Client: How does a binder grip a surface where exposed leucines lie among charged side chains and an asparagine-rich loop? It has to cover the greasy patches without stranding polar groups away from water. My target is the death domain of mouse Ankyrin-3.

The target sequence: TDIRMAIVADHLGLSWTELARELNFSVDEINQIRVENPNSLISQSFMLLKKWVTRDGKNATTDALTSVLTKINRIDIVTLLEGPI

My starting minibinder, 81 residues long: SNLPGETKEERRERLMRQIARLRAANKEASRAYDEKFPDLAELKAAGASKEELKNVIEEQDKEILAVQKEIRKLIEELMAQ

Here is the predicted structure of the unmutated complex.
């Protein structure tokens, strides 16, 4: 799970805010991540994923993540997750 | 869909190249964005007001939407093949 989060965070880039909205994070929550983390899309993406796992616990599955990534048009990331880890 | 005369292996290779194009486009957009915008945490530490931070965030969001629009156009081109 940690390596899958790292892969996603490394590749999300600007998609991290769209992912956050699809995961039902509010605009205020997104903006707090922006202000409290370095202006590094990787750092902000990783913080988002950590918050998601903490919030959703057992429901924060790889299948849930790949479904949302597909919805936001990031199948390129999904293919990285489906390969050997 | 297949191009005329294309084998299944050629189609798979073409689609894999198109996914690589999508990944590269997102990576380049992210790199350019990181160079373009100030570090909000540094601005806050330097005394930027909540309103000043909000204005920078709005500009960041405008850039993100513009990039998403360009990426969506690329995806539409990929799906037409």
């Amino acid at each position: 799970t940690d390596i899958r989060m790292a892969i996603v965070a490394d590749h999300l880039g600007l998609s991290w805010t769209e992912l956050a909205r699809e995961l039902n994070f509010s605009v205020d929550e997104i903006n707090q991540i922006r202000v409290e983390n370095p202006n590094s899309l990787i750092s902000q993406s990783f913080m988002l994923l950590k918050k998601w796992v903490t919030r959703d616990g057992k429901n924060a599955t790889t299948d849930a993540l790949t479904s949302v990534l597909t919805k936001i048009n990031r199948i390129d990331i999904v293919t990285l997750l489906e390969g050997p880890i | 869909s297949n191009l005329p005369g294309e084998t299944k292996e050629e189609r798979r290779e073409r689609l894999m190249r198109q996914i690589a194009r999508l990944r590269a486009a997102n990576k380049e957009a992210s790199r350019a964005y990181d160079e373009k915008f100030p570090d909000l945490a540094e601005l806050k530490a330097a005394g930027a007001s909540k309103e000043e931070l909000k204005n920078v965030i709005e500009e960041q969001d405008k850039e993100i939407l513009a990039v998403q629009k360009e990426i969506r156009k690329l995806i539409e081109e990929l799906m037409a093949q």

Consultant: This binder lays helices 1 and 3 across target L14 and its surroundings, while helix 2 and the loop before it meet the target stretch from R34 to N39. All the structures and binding changes we discuss are computed, and none is confirmed by measurement. Each design is built on the current lead and compared with it, beginning with your starting sequence.

Client: I'd welcome your opinion on whether A29S pushes affinity up or down.

Consultant: Down, according to the prediction. Binder A29, on helix 1, only grazes target L14, and serine does the same. Binder N26 gains hydrogen bonds to target R74 and the backbone of target H11, so the contacts don't explain the loss. Serine's weaker preference for helices may contribute.

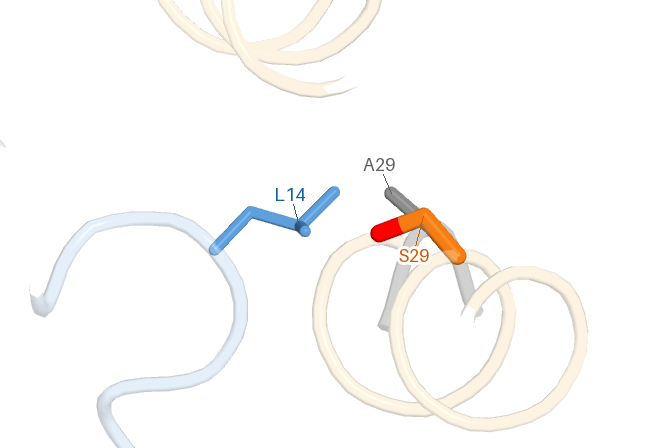
A29S beside target L14, with the old side chain in gray, the new one in orange and the target in blue. Only one of the repeated predictions is pictured each time, with dashes for its possible hydrogen bonds; only those that persist from model to model count as bonds in the text.

Client: Is Y33S something I'd regret ordering, binding-wise?

Consultant: Probably; predicted binding gets far worse. Binder Y33 reaches from helix 1 to rest against target L14 and L41. With serine, the binder has no reliable placement. I infer that the large ring provides hydrophobic cover that a small polar side chain cannot.

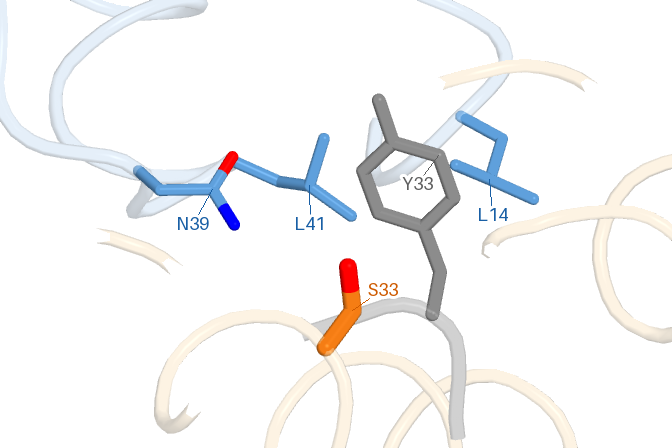
Y33S laid onto the earlier design's pose, with target L14, N39 and L41.

Client: Does the D39K variant bind more tightly than the current lead?

Consultant: No, it is predicted to bind far less tightly. Binder D39, in the loop after helix 1, nestles against target P38 and N39 and hydrogen-bonds to the latter's backbone. The lysine design's binding geometry is uncertain, but lysine is longer and cannot accept a hydrogen bond as aspartate does, which could explain the drop.

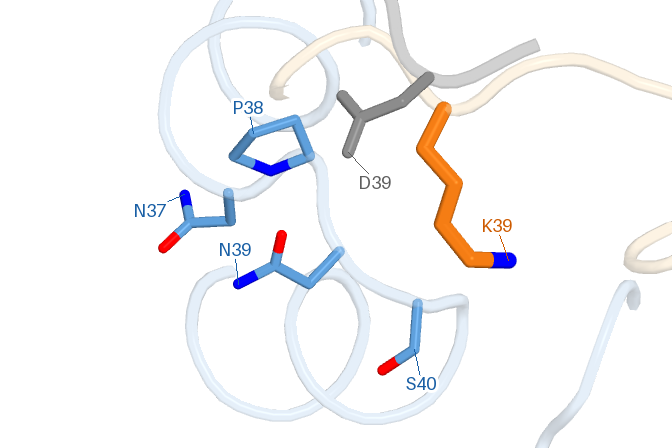
D39K with target N37, P38, N39 and S40.

Client: With D39L, is binding tightened or loosened?

Consultant: Greatly loosened, by the look of the prediction. No trustworthy arrangement of the complex emerges. Leucine is close to aspartate in size and branching, yet its side chain cannot hydrogen-bond to the backbone of target N39. That suggests filling the space is not enough.

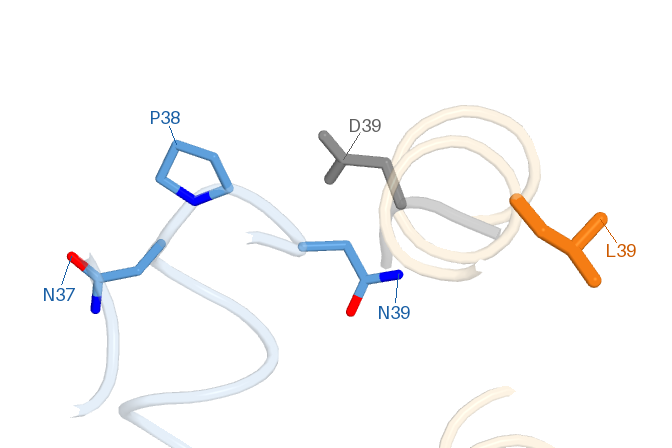
D39L laid onto the earlier design's pose, with target N37, P38 and N39.

Client: Give a verdict on D34E: tighter, looser, or the same?

Consultant: Tighter, as computed. Binder D34, on helix 1, lies against target L41. Glutamate keeps that contact and adds a hydrogen bond to the same residue's backbone. Its extra methylene probably brings the carboxylate within reach of the backbone NH. The D34E design becomes the current lead.

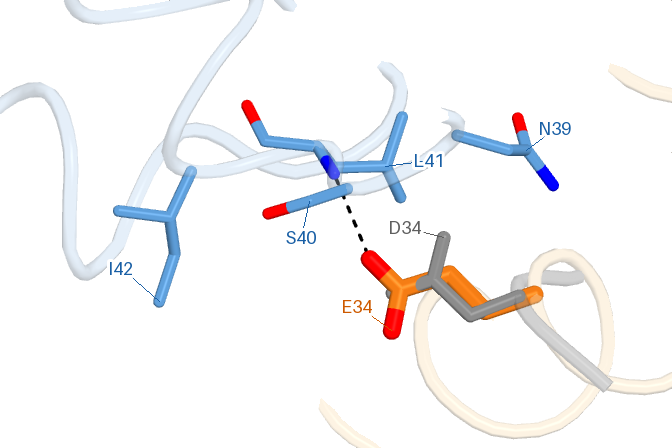
D34E with target N39, S40, L41 and I42.

Client: Should I prioritize D39L on this new background?

Consultant: No, deprioritize it; expected binding falls steeply. Leucine still touches target N39, but loses aspartate's backbone hydrogen bond and its contact with target P38. Binder Q68 also parts from target E18. The added bond at binder position 34 apparently cannot compensate.

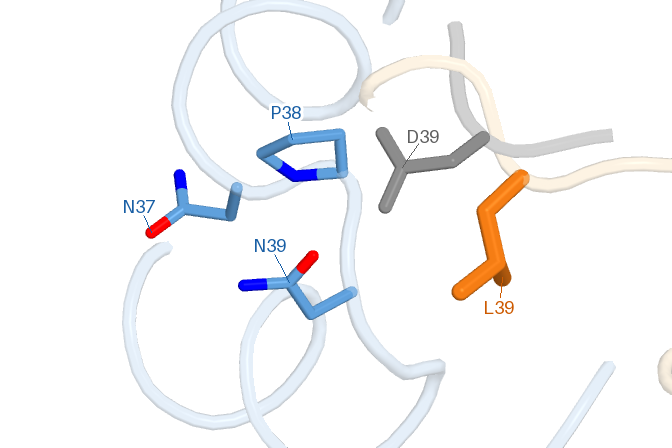
D39L with target N37, P38 and N39.

Client: In your opinion, does E34K push affinity up or down?

Consultant: Far down, in the prediction. Binder E34 hydrogen-bonds to the backbone of target L41, whereas the lysine design cannot be placed with any certainty. A backbone NH needs an acceptor, and lysine's ammonium group only donates, so length without the matching chemistry seems of little use.

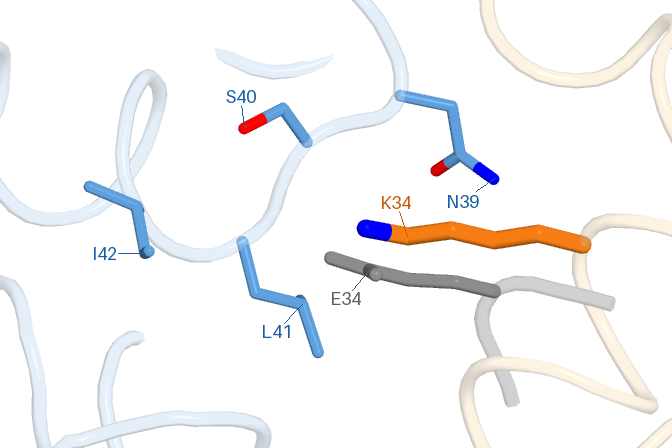
E34K laid onto the earlier design's pose, with target N39, S40, L41 and I42.

Client: Would I regret ordering Q18I?

Consultant: Not really; predicted binding is about unchanged. Neither glutamine nor isoleucine at this helix 1 position makes lasting contact with the target. Binder I19 picks up a contact with target I75, and binder N26 a hydrogen bond to target R74, without evident benefit. The current lead keeps Q18.

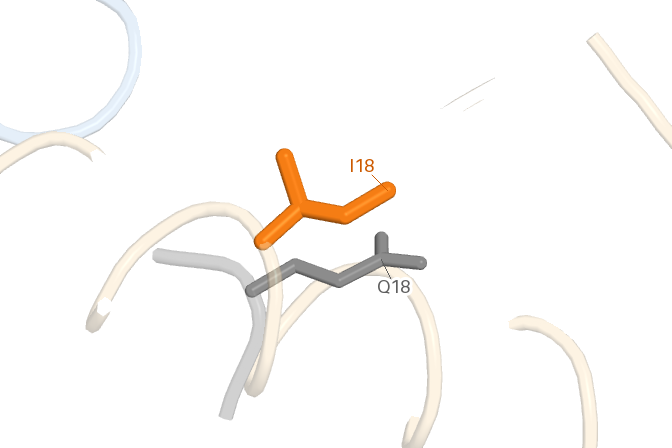
Q18I, with no target residue close enough to be drawn.

Client: Does the F37S variant hold the target more tightly than the current lead does?

Consultant: No, much less tightly, as modelled. In the current lead, binder loop residue F37 hydrogen-bonds to target N39 through its own backbone. Serine has the same backbone atoms, yet leaves the complex poorly defined, so that contact alone doesn't explain the result. Perhaps the ring helps hold the loop in shape.

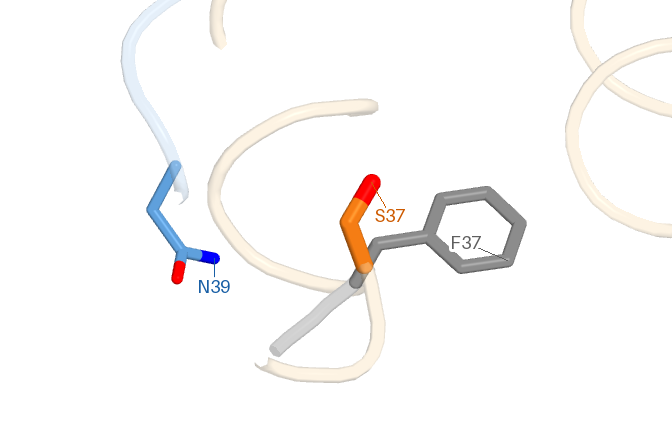
F37S beside target N39.

Client: With F37A, does binding tighten or loosen?

Consultant: It is predicted to loosen greatly. Again there is no dependable structure in which to look for the bond to target N39. Alanine lacks serine's hydroxyl and fares similarly, which points to loss of the bulky ring as the shared cause.

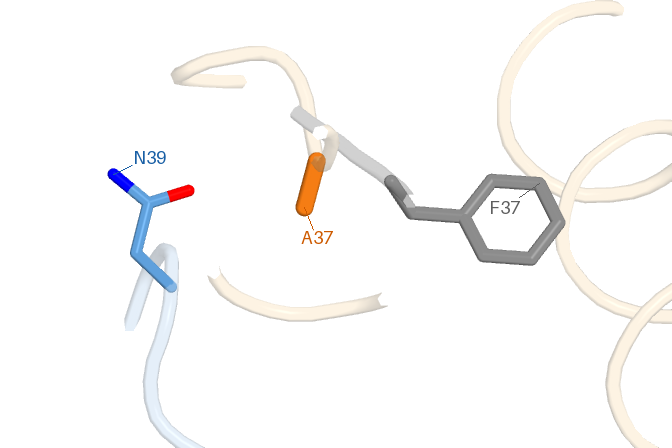
F37A beside target N39.

Client: Your verdict on Q68K: tighter, looser, or the same?

Consultant: Tighter, the prediction says. Binder Q68, on helix 3, leans against target E18, and so does lysine. No new salt bridge appears, so the contacts leave the gain unexplained, though general attraction between the positive side chain and the glutamate is plausible. The current lead is now D34E+Q68K.

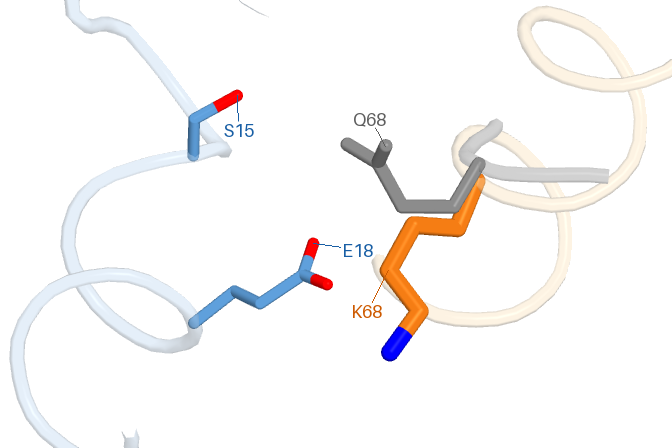
Q68K with target S15 and E18.

Client: Should I prioritize I57T when choosing which binders to make?

Consultant: No; computed binding falls a long way. Binder I57, on helix 3, fits against target N31 and R34. Threonine keeps only the former contact, and a hydrogen bond gained between binder S30 and the backbone of target L14 doesn't make up for it. The larger, nonpolar isoleucine probably suits the hydrocarbon stem of the target arginine better.

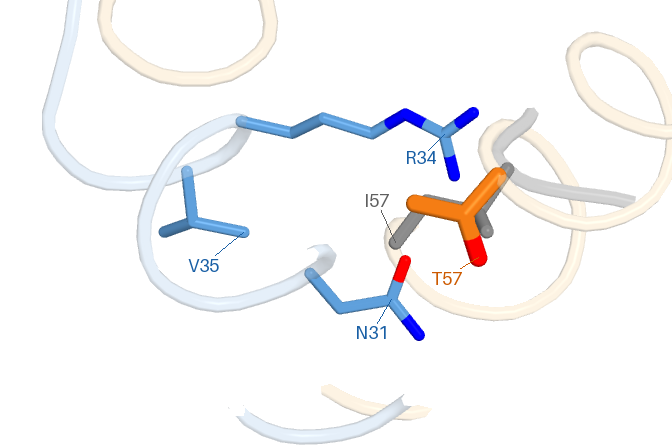
I57T with target N31, R34 and V35.

Client: I'd welcome your view on which way D61W moves affinity.

Consultant: Sharply down, as predicted. Binder D61, on helix 3, forms a salt bridge with target R34. With tryptophan, the binder finds no convincing position. The mutation both removes the arginine's charge partner and adds considerable bulk, and either could be responsible.

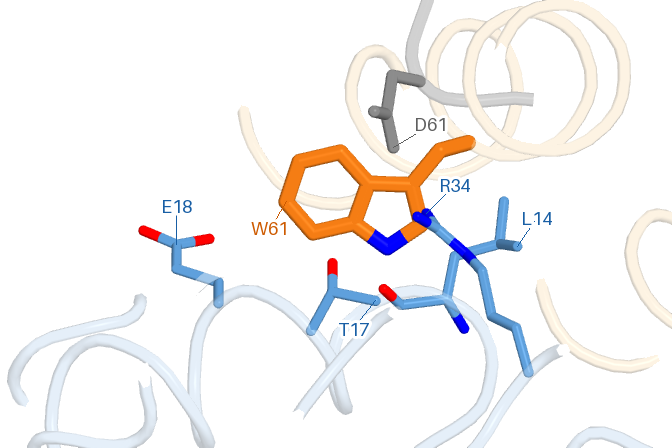
D61W laid onto the earlier design's pose, with target L14, T17, E18 and R34.

Client: Is D39K on top of D34E+Q68K an order I'd regret?

Consultant: Probably; modelled binding gets far worse. As on the starting background, exchanging the aspartate that meets target P38 and N39 for lysine leaves the docking uncertain. The two mutations carried forward don't appear to make that loop contact dispensable.

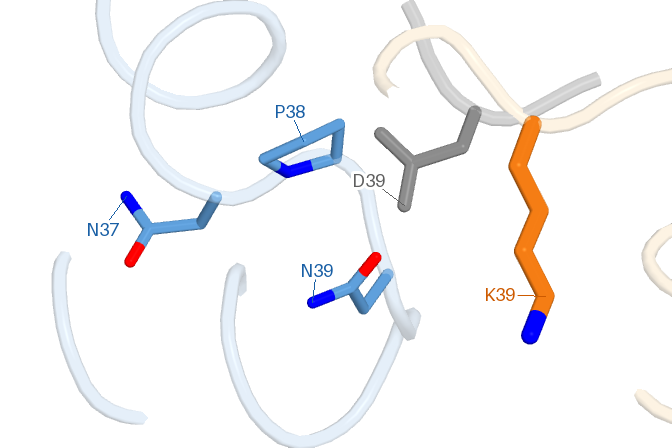
D39K with target N37, P38 and N39.

Client: Does the D39H variant bind more tightly than the current lead?

Consultant: No, far less tightly in the prediction. Histidine only brushes target N39, without aspartate's hydrogen bond. Binder F37 loses its own bond to that residue, and binder L40 leaves target V35. Binder L40 and A41 now meet target P38, and binder S30 bonds to the backbone of target L14. The loop seems to shift around the ring, gaining contacts worth less than those it gives up.

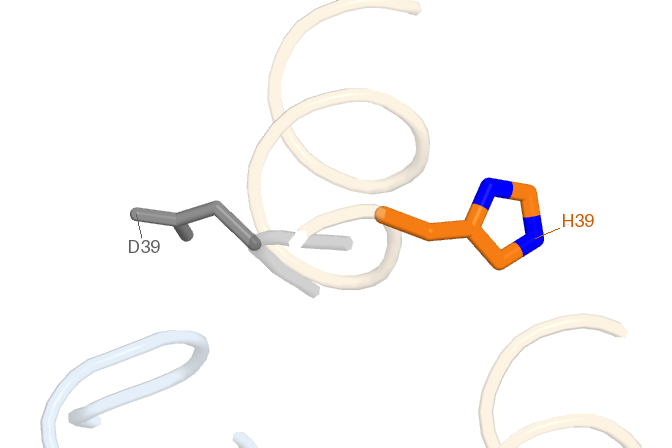
D39H, with the old binder laid onto the new pose and no target residue close enough to be drawn.

Client: With K68R, is binding tightened or loosened?

Consultant: Seemingly neither, going by the prediction. Arginine keeps lysine's contact with target E18 and adds a salt bridge to it. Positive charge near that glutamate may be what counts, with little extra from a close pairing. The current lead keeps K68.

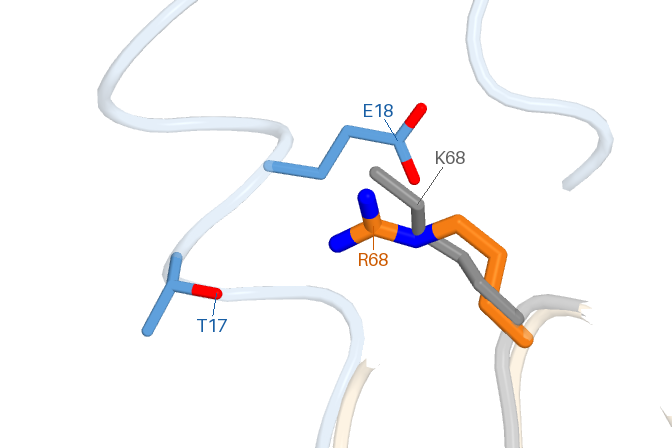
K68R with target T17 and E18.

Client: Give me a verdict on D39E: tighter, looser, or the same?

Consultant: Far looser, as computed. Glutamate keeps the charge but loses aspartate's hold on target P38 and N39. Binder F37 loses its bond to target N39, and binder L40 separates from target R34 and V35. In exchange, binder F37 rests against target N39, binder Y33 hydrogen-bonds to target R34, and binder S30 to the backbone of target L14. One extra methylene is apparently too much for this close fit.

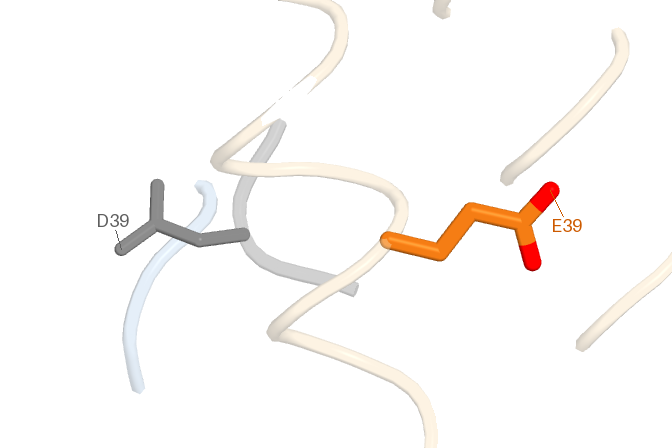
D39E, with the old binder laid onto the new pose and no target residue near enough to be drawn.

Client: Should E34D be a priority for making?

Consultant: No, deprioritize it; predicted binding falls. Returning to aspartate removes the hydrogen bond to the backbone of target L41 and leaves only a glancing contact. Binder F37 also loses its bond to target N39, although binder S30 gains one to the backbone of target L14. Glutamate's reach seems to matter with binder K68 present too.

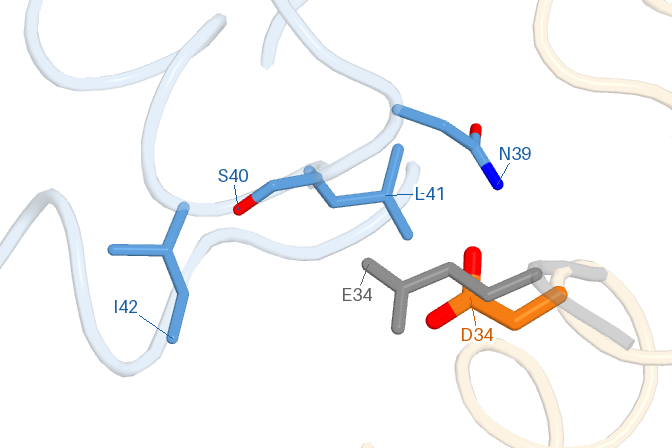
E34D with target N39, S40, L41 and I42.

Client: Which design comes out best overall?

Consultant: D34E+Q68K, which is predicted to bind far better than the starting design and has a confidently modelled interface.

Its sequence: SNLPGETKEERRERLMRQIARLRAANKEASRAYEEKFPDLAELKAAGASKEELKNVIEEQDKEILAVKKEIRKLIEELMAQ

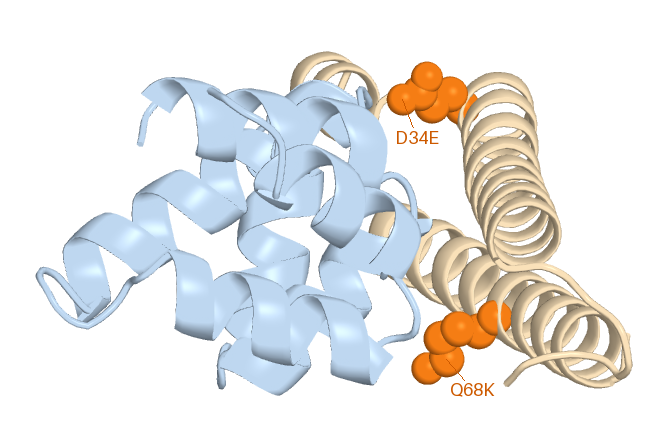
The whole final complex, with the target in pale blue, the binder in pale orange and the side chains changed by D34E+Q68K as orange spheres.

Client: So what does this target want from a binder?

Consultant: The predictions favor carboxylates of particular lengths against the target's backbone: glutamate at binder position 34 for target L41, and aspartate at binder position 39 for target N39. They also favor complementary charges, with binder D61 facing target R34, and lysine or arginine at binder position 68 facing target E18.

Around these, they favor large hydrophobic side chains: binder Y33 over target L14 and L41, binder I57 against target N31 and R34, and binder F37, perhaps as a brace for the loop. Binder I64 and V67 also cover target L14, and binder I19, L22 and R23 meet target D76, but no mutation tests their importance.

The predictions argue against shrinking binder positions 33, 37 or 57, and against serine at 29, lysine or aspartate at 34, or tryptophan at 61. Leave binder D39 alone, since lysine, leucine, histidine and even glutamate are all expected to weaken binding greatly. At this loop of the target, a side chain seems to need the matching length as well as the matching chemistry.